# Editing a Minibinder Against a Eubacteriales Response Regulatory Domain-Containing Protein

The target is a response regulatory domain-containing protein from Eubacteriales.

Target sequence: MRRIVLDAQYSVMTSALTMALKHGRPDFQVQNAGPKTKDIVKLCRSCRADVLLLEVCPHPPRTLQDRLLLANDLRDVCPHCKTVLLVDEAEYPELATAVCLAKKDHIVDDFVYASVSPAYLSAMMDTL

Starting binder sequence: MKKLKKLKRNWRFAIRVVKYVFENSGGKLDKEEIELIFKVYRDLEEDFFQFLKEEIKDKKKKN

Structure prediction before any mutation:
């Protein structure tokens, strides 16, 4: 069983991500978090999340800085939870570069572009 | 303007996921998958209503 917590700005995005992840994987448990860092960290701890999937955009409370601070807090509380960032590379190419650097510097465990295939996303969630 | 572009992007992703699930269903969607598809379309409708509400407020610049 894989336990995935996600947060994205729009409910249509969280619903679509949930559908993509659960297709063919009835063993995946997917939970939507709210935007508040402490609530996300609490949820990850209480459900023993394996992966936290976070959308990044240039606006609070979902900026890269917001998400990196969250990942740091999560490391202390839930050290087995992997952090994956999702960024729209076509809309925010400079942000996508910064997200890629955060992964290269080991600040987060991985990232995906909004163009990601559902199959690739599901495989990543299964292997982290 | 910027909000419409973001809404269109989210719709494109969601529709791509719905297509993926439908094409890879093996001929039949289960009840949970059908409910998730309906939830995606309800969320699309709600996002659009929120966009319209904000556009109406922004157009309040008249006079």
């Amino acid at each position: 069983m894989r336990r995935i917590v996600l947060d994205a700005q729009y409910s249509v995005m969280t619903s679509a991500l949930t559908m993509a992840l659960k297709h063919g994987r009835p063993d995946f448990q997917v939970q939507n978090a709210g935007p508040k860092t402490k609530d996300i960290v609490k949820l990850c701890r209480s459900c023993r999340a394996d992966v936290l999937l976070l959308e990044v955009c240039p606006h609070p409370p979902r900026t890269l800085q917001d998400r990196l601070l969250l990942a740091n807090d999560l490391r202390d509380v839930c050290p087995h939870c992997k952090t994956v960032l999702l960024v729209d590379e076509a809309e925010y190419p400079e942000l996508a570069t910064a997200v890629c650097l955060a992964k290269k510097d080991h600040i987060v465990d991985d990232f995906v572009y909004a163009s990601v295939s559902p199959a690739y996303l599901s495989a990543m969630m299964d292997t982290l | 303007m910027k909000k419409l572009k973001k809404l269109k992007r989210n719709w494109r992703f969601a529709i791509r996921v719905v297509k993926y699930v439908f094409e890879n269903s093996g001929g039949k969607l289960d009840k949970e998958e059908i409910e998730l598809i309906f939830k995606v379309y309800r969320d699309l409708e709600e996002d659009f209503f929120q966009f319209l509400k904000e556009e109406i407020k922004d157009k309040k610049k008249k006079n």

All structures and binding effects described here are computed, and none has been measured.

## Trial 1

The first edits to the binder are p.Arg9Asn and p.Leu44Met. Arg9, in helix 1, forms salt bridges with target Glu55 and Asp88; Leu44, in helix 2, rests against target Val12. Taken together, the edits appear to favor predicted binding, and this design becomes the incumbent, the best so far.

Asn9 hydrogen-bonds to target Asp88. Met44 keeps the contact with target Val12, which binder Trp11 now also touches. Better nonpolar packing may outweigh the lost salt bridges, but neither edit can be credited alone.

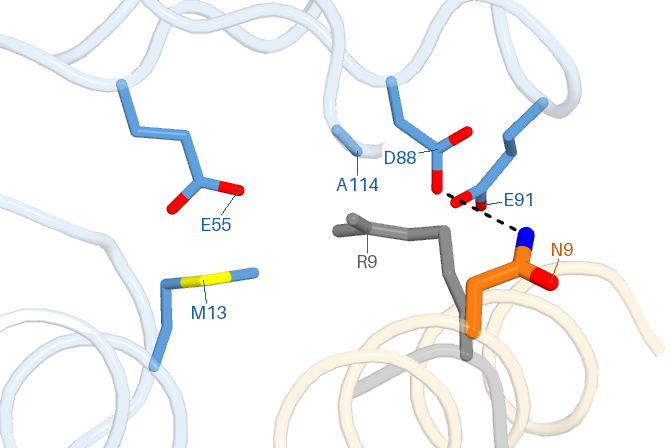
Position 9 in p.Arg9Asn near target Glu55 and Asp88, with the old side chain gray, the new one orange and target residues blue. In every panel, a dashed line is a polar contact in that particular model; the text follows the consensus of the predictions, so the two can differ.

## Trial 2

The edit p.Asn9Tyr replaces the amide that hydrogen-bonds to target Asp88. It leaves the design a weaker predicted binder, so Asn9 stays.

Tyr9 lies against target Met13, Asp88 and Ala114 but lacks the hydrogen bond. Covering a carboxylate without giving it a polar partner probably costs more than the added packing returns.

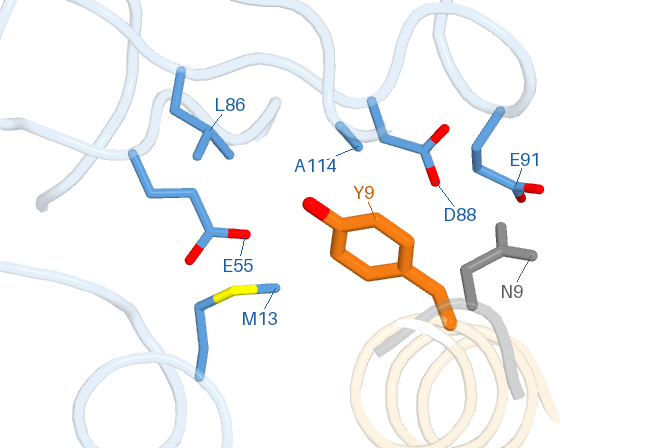
The p.Asn9Tyr site with target Met13, Asp88 and Ala114.

## Trial 3

This trial pairs p.Arg16Tyr with p.Asp43Phe. Binder Arg16 hydrogen-bonds to the backbone of target Ala114 and Val116. Binder Asp43 touches target Ser11 and Val12 and hydrogen-bonds to Ser15. Predicted binding strength for the variant seems far lower than for the incumbent, and both edits are dropped.

The binder can no longer be placed reliably, so its new contacts are unknown. Aromatic rings replace polar anchors on both helices, and either could be responsible.

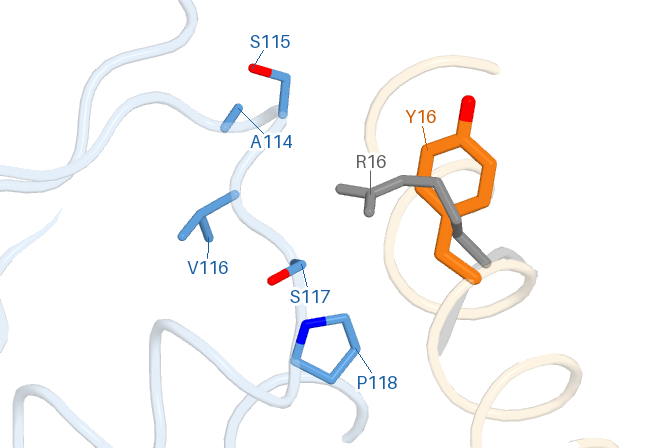
The p.Arg16Tyr site beside the target loop from Ala114 to Pro118.

## Trial 4

The edit p.Lys6His removes a helix 1 lysine that, in the incumbent, forms salt bridges with target Glu55 and Glu91. Per the model, it probably boosts affinity greatly, and it is carried forward.

His6 nestles against target Gln9 and Tyr10 and hydrogen-bonds to Glu55. Elsewhere, binder Asp47 gains hydrogen bonds to the backbone of target Ser11 and Val12, while binder Asn9 loses its bond to target Asp88. A compact polar side chain plausibly fits among these loops better than a long, flexible cation.

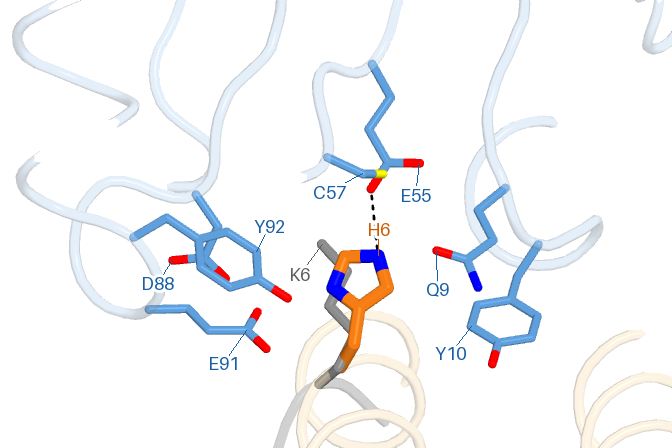
The p.Lys6His site among target Gln9, Tyr10, Glu55 and Glu91.

## Trial 5

Next come p.His6Glu and p.Glu46Leu. Binder His6 contacts target Gln9, Tyr10 and Glu55, while Glu46, in helix 2, has no lasting partner on the target. If the binder undergoes both edits, its complex is expected to form about as readily. The incumbent stands.

Glu6 hydrogen-bonds to target Gln9, Tyr10, His59 and Tyr92, and Leu46 stays clear of the target. The new network may roughly replace what histidine provides.

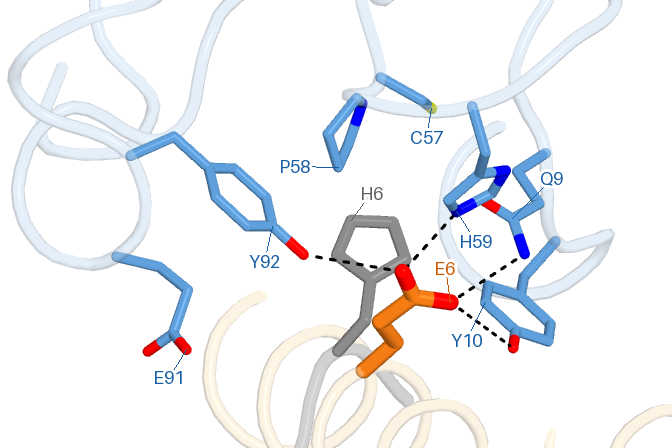
The p.His6Glu site with target Gln9, Tyr10, His59 and Tyr92.

## Trial 6

The edits p.Leu7Gln and p.Met44Lys alter binder residues that lean on target Tyr10 and Val12, respectively. In combination, they appear to disfavor predicted binding strongly, and neither is kept.

No dependable arrangement of the complex emerges. Both edits bring polar groups to hydrophobic contacts, which likely makes burial costly, though their shares cannot be separated.

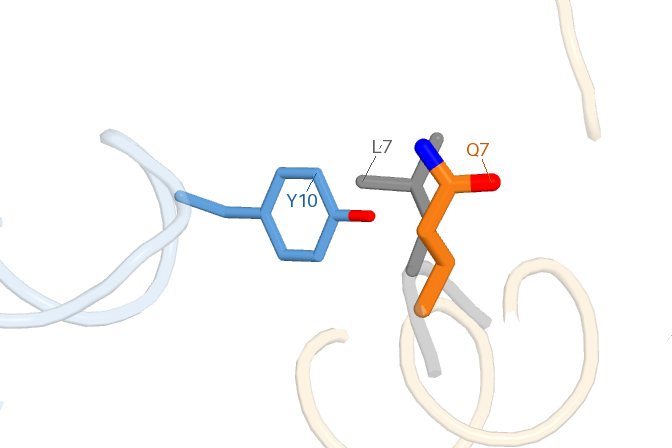
The p.Leu7Gln site next to target Tyr10.

## Trial 7

Here p.Phe13Gly accompanies p.Tyr20Asp, both in helix 1. Binder Phe13 sits against target Met13, Ala16, Leu17 and Ala114, and binder Tyr20 against target His23 and Pro118. The edits leave the design a much weaker predicted binder and are discarded.

The binding mode becomes uncertain. Losing both rings presumably strips away much of the buried surface, and glycine may also destabilize the helix.

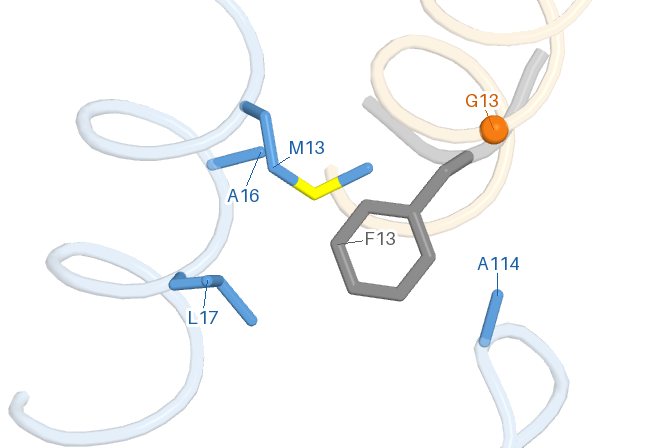
The p.Phe13Gly site facing target Met13, Ala16, Leu17 and Ala114.

## Trial 8

The edit p.His6Glu returns, now with p.Ile56Lys. Binder His6 contacts target Gln9, Tyr10 and Glu55; Ile56, in helix 2, makes no persistent target contact. Computed binding strength seems lower than for the incumbent, which is retained.

Glu6 makes the same hydrogen bonds as in trial 5, and Lys56 remains away from the target, so the contacts do not explain the difference. Lys56 may disturb the binder's own fold, or Leu46 may have masked a cost of Glu6 earlier.

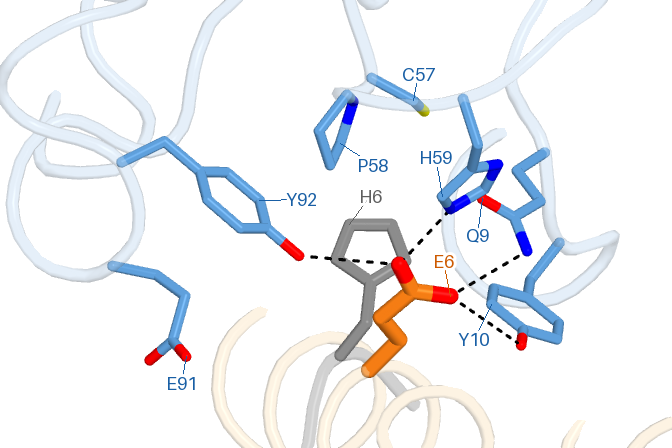
The p.His6Glu site near target Gln9, Tyr10, His59 and Tyr92.

## Trial 9

The edits p.Asn24Asp and p.Glu33Asp both lie near target His23. Asn24, in helix 1, only grazes it, while Glu33, in helix 2, hydrogen-bonds to it. Per the model, the pair probably boosts affinity, and the variant becomes the incumbent.

Asp24 now presses against target His23 and hydrogen-bonds to it, and Asp33 preserves the existing bond. Carboxylates suit a histidine ring, which can donate hydrogen bonds and carry positive charge, so the added partner may explain the gain.

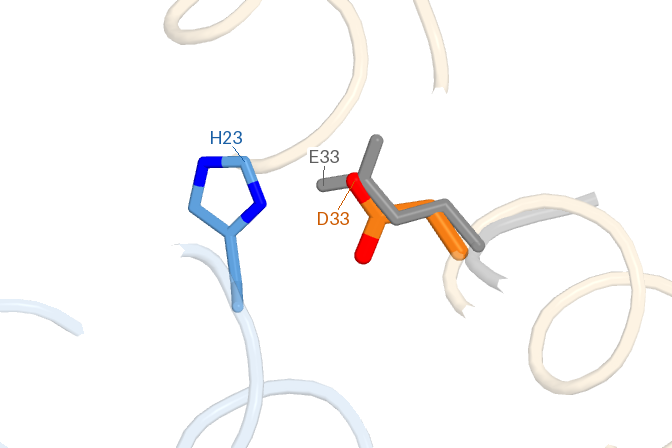
The p.Glu33Asp site beside target His23.

## Trial 10

This trial combines p.Lys2Glu and p.Asp43Glu. Binder Lys2 brushes target Glu91, and binder Asp43 contacts target Ser11, Val12 and Ser15. If the binder undergoes these edits, its complex is predicted to form less readily, so they are set aside.

Glu2 hydrogen-bonds to target His59, and Glu43 keeps the aspartate's contacts, but binder Asp47 loses its bond to the backbone of target Ser11. The longer Glu43 may displace its neighbor, or Glu2 may be repelled by target Glu91.

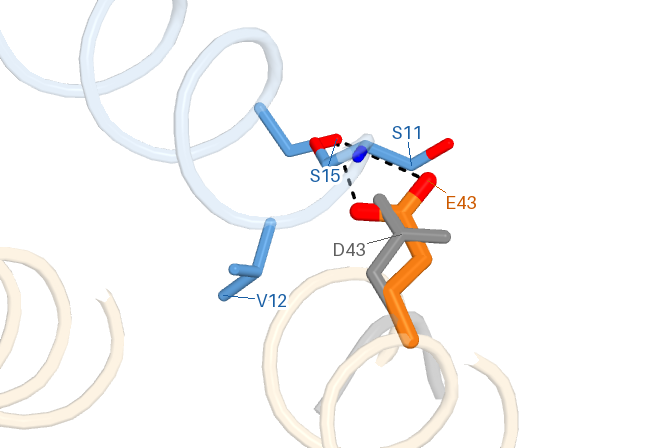
The p.Asp43Glu site with target Ser11, Val12 and Ser15.

## Trial 11

The edits p.Asn10Tyr and p.Val40Asn change binder residues that touch target Met13 and Ser15, respectively. Jointly, they appear to disfavor predicted binding sharply, and the incumbent remains.

Tyr10 of the binder reaches target Tyr10, Val12, Met13 and Glu55, hydrogen-bonding to the last. Meanwhile, binder His6 loses its contacts with target Tyr10 and Glu55, which suggests that the new ring crowds it out. Asn40 still touches target Ser15, but as a poor helix former it may add to the loss.

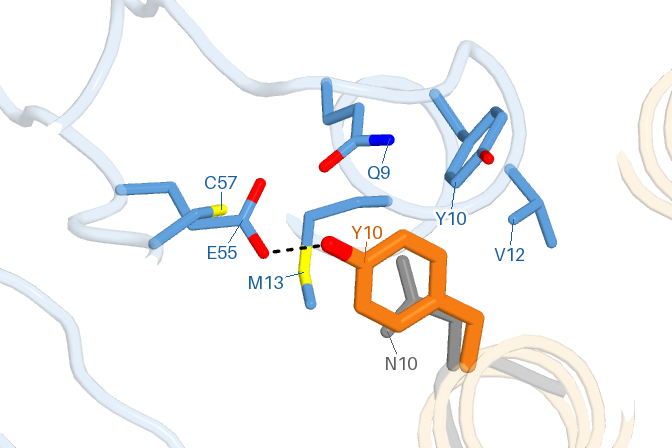
The p.Asn10Tyr site among target Tyr10, Val12, Met13 and Glu55.

## Trial 12

Now p.Arg16Tyr is paired with p.Glu32Leu. Binder Arg16 bonds to the backbone of target Ala114 and Val116, and binder Glu32 forms a salt bridge with target Lys22. The edits leave the design a roughly equal binder in the prediction and are not adopted.

Tyr16 hydrogen-bonds to the backbone of target Val116 and lies against Pro118, while Leu32 meets target Lys22 and Pro26. Packing seems to offset the lost polar contacts. This casts suspicion on Phe43 in trial 3, although the surrounding sequence differs.

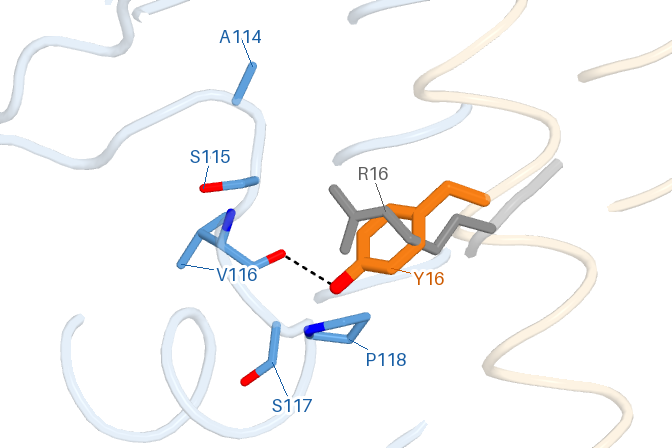
The p.Arg16Tyr site with target Ala114, Val116 and Pro118.

## Trial 13

The edits are p.Leu7Met and p.Ile37Trp. Binder Leu7 rests on target Tyr10, and binder Ile37 on target Met19. Modelled binding strength seems lower than for the incumbent, so both original residues stay.

Met7 still meets target Tyr10, but Trp37 makes only glancing contact with target Met19. The indole may be too bulky for the space isoleucine fills, though a cost from Met7 cannot be excluded.

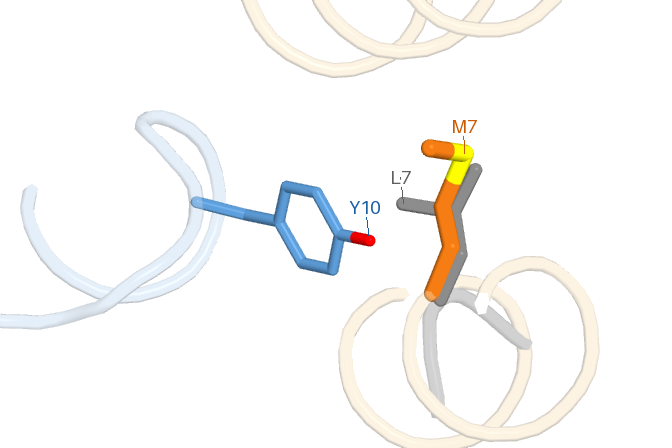
The p.Leu7Met site against target Tyr10.

## Trial 14

This trial joins p.Asn10Ala to p.Leu36Tyr. Binder Asn10 touches target Met13, and binder Leu36 touches target Thr18 and Met19. Per the model, the edits probably leave affinity about unchanged, and the incumbent is kept.

Ala10 retains the contact with target Met13, so the amide may be dispensable. Tyr36 keeps the leucine's partners and extends to target Lys22, but binder Glu32 loses packing there, perhaps an even exchange.

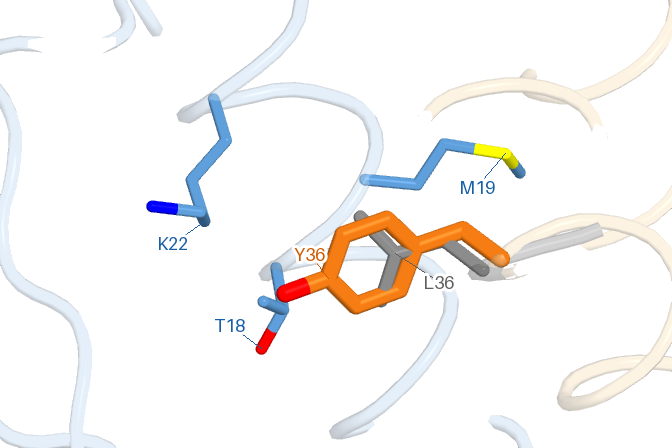
The p.Leu36Tyr site with target Thr18, Met19 and Lys22.

## Trial 15

The edit p.Asp33Glu restores the starting residue where the binder's aspartate hydrogen-bonds to target His23. If the binder undergoes this edit, its complex is expected to form about as readily. Asp33 is retained.

Glu33 makes the same hydrogen bond, so either carboxylate seems to serve. By inference, the gain in trial 9 comes mainly from Asp24.

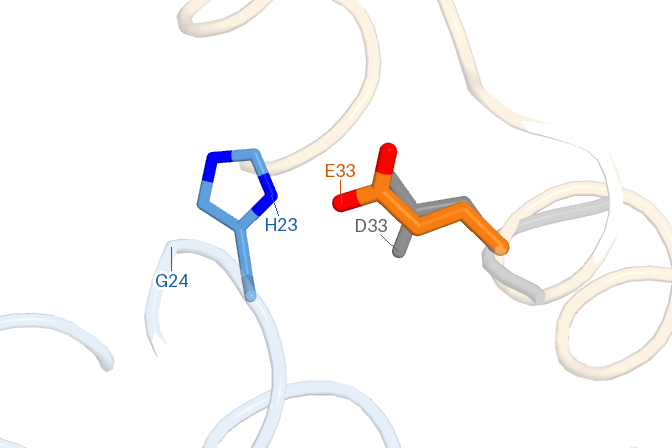
The p.Asp33Glu site beside target His23 and Gly24.

## Trial 16

The edit p.Ala14Val enlarges a helix 1 residue that lightly touches target Val12 and Ala16. Taken on its own, it appears to disfavor predicted binding severely, and it is rejected.

Val14 presses against both target residues. The gap probably has room for little more than a methyl group, and a β-branched side chain also suits a helix less well than alanine.

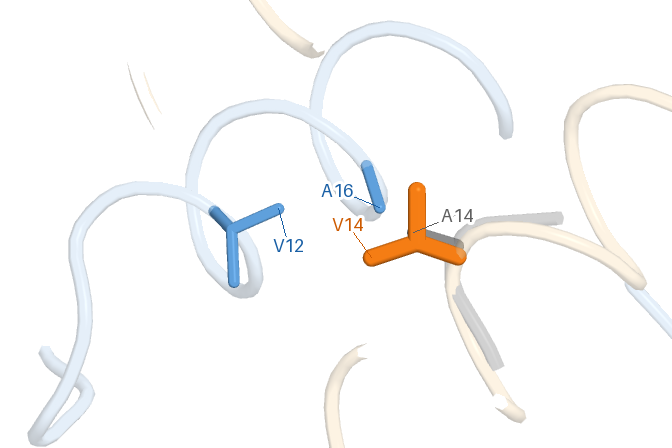
The p.Ala14Val site facing target Val12 and Ala16.

## The final design and what the target wants

The best design is the incumbent from trial 9, carrying p.Lys6His, p.Arg9Asn, p.Asn24Asp, p.Glu33Asp and p.Leu44Met. It is predicted to bind far better than the starting design, with a confidently modelled interface.

Final binder sequence: MKKLKHLKNNWRFAIRVVKYVFEDSGGKLDKEDIELIFKVYRDMEEDFFQFLKEEIKDKKKKN

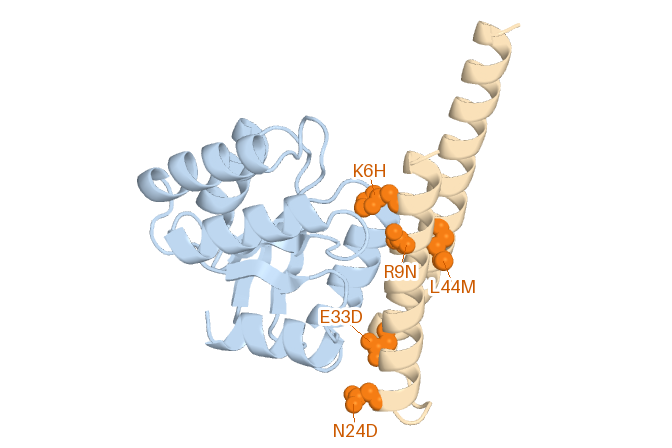
The final complex, with the target pale blue, the binder pale orange and side chains that differ from the start as orange spheres.

The predictions favor a closely fitted nonpolar core along the target helix from Val12 to Ala20. Binder Phe13 covers target Met13, Ala16 and Leu17; binder Val17, Val18, Val21, Leu36 and Ile37 surround target Met19; and binder Trp11 and Met44 meet target Val12. Alongside, binder Leu7 and Tyr20 lie against target Tyr10 and Pro118, respectively. Position 14 is best kept as small as alanine.

Around this core, the predictions favor compact polar side chains on the binder: His6 by target Tyr10, Glu55 and Glu91; Asn9 by target Glu91; Asp43 by target Ser15; and Asp47 by the backbone of target Ser11 and Val12. Target His23 is well served by binder Asp24 and either acid at position 33. Binder positions 16, 32 and 36 seem more permissive.

The clearest changes to avoid are valine at binder position 14 and tyrosine at 9. Paired edits also caution against large rings at 10, 37 and 43, polar groups at 7, 40 and 44, and removing the rings at 13 and 20. Extra contact alone does not ensure better predicted binding.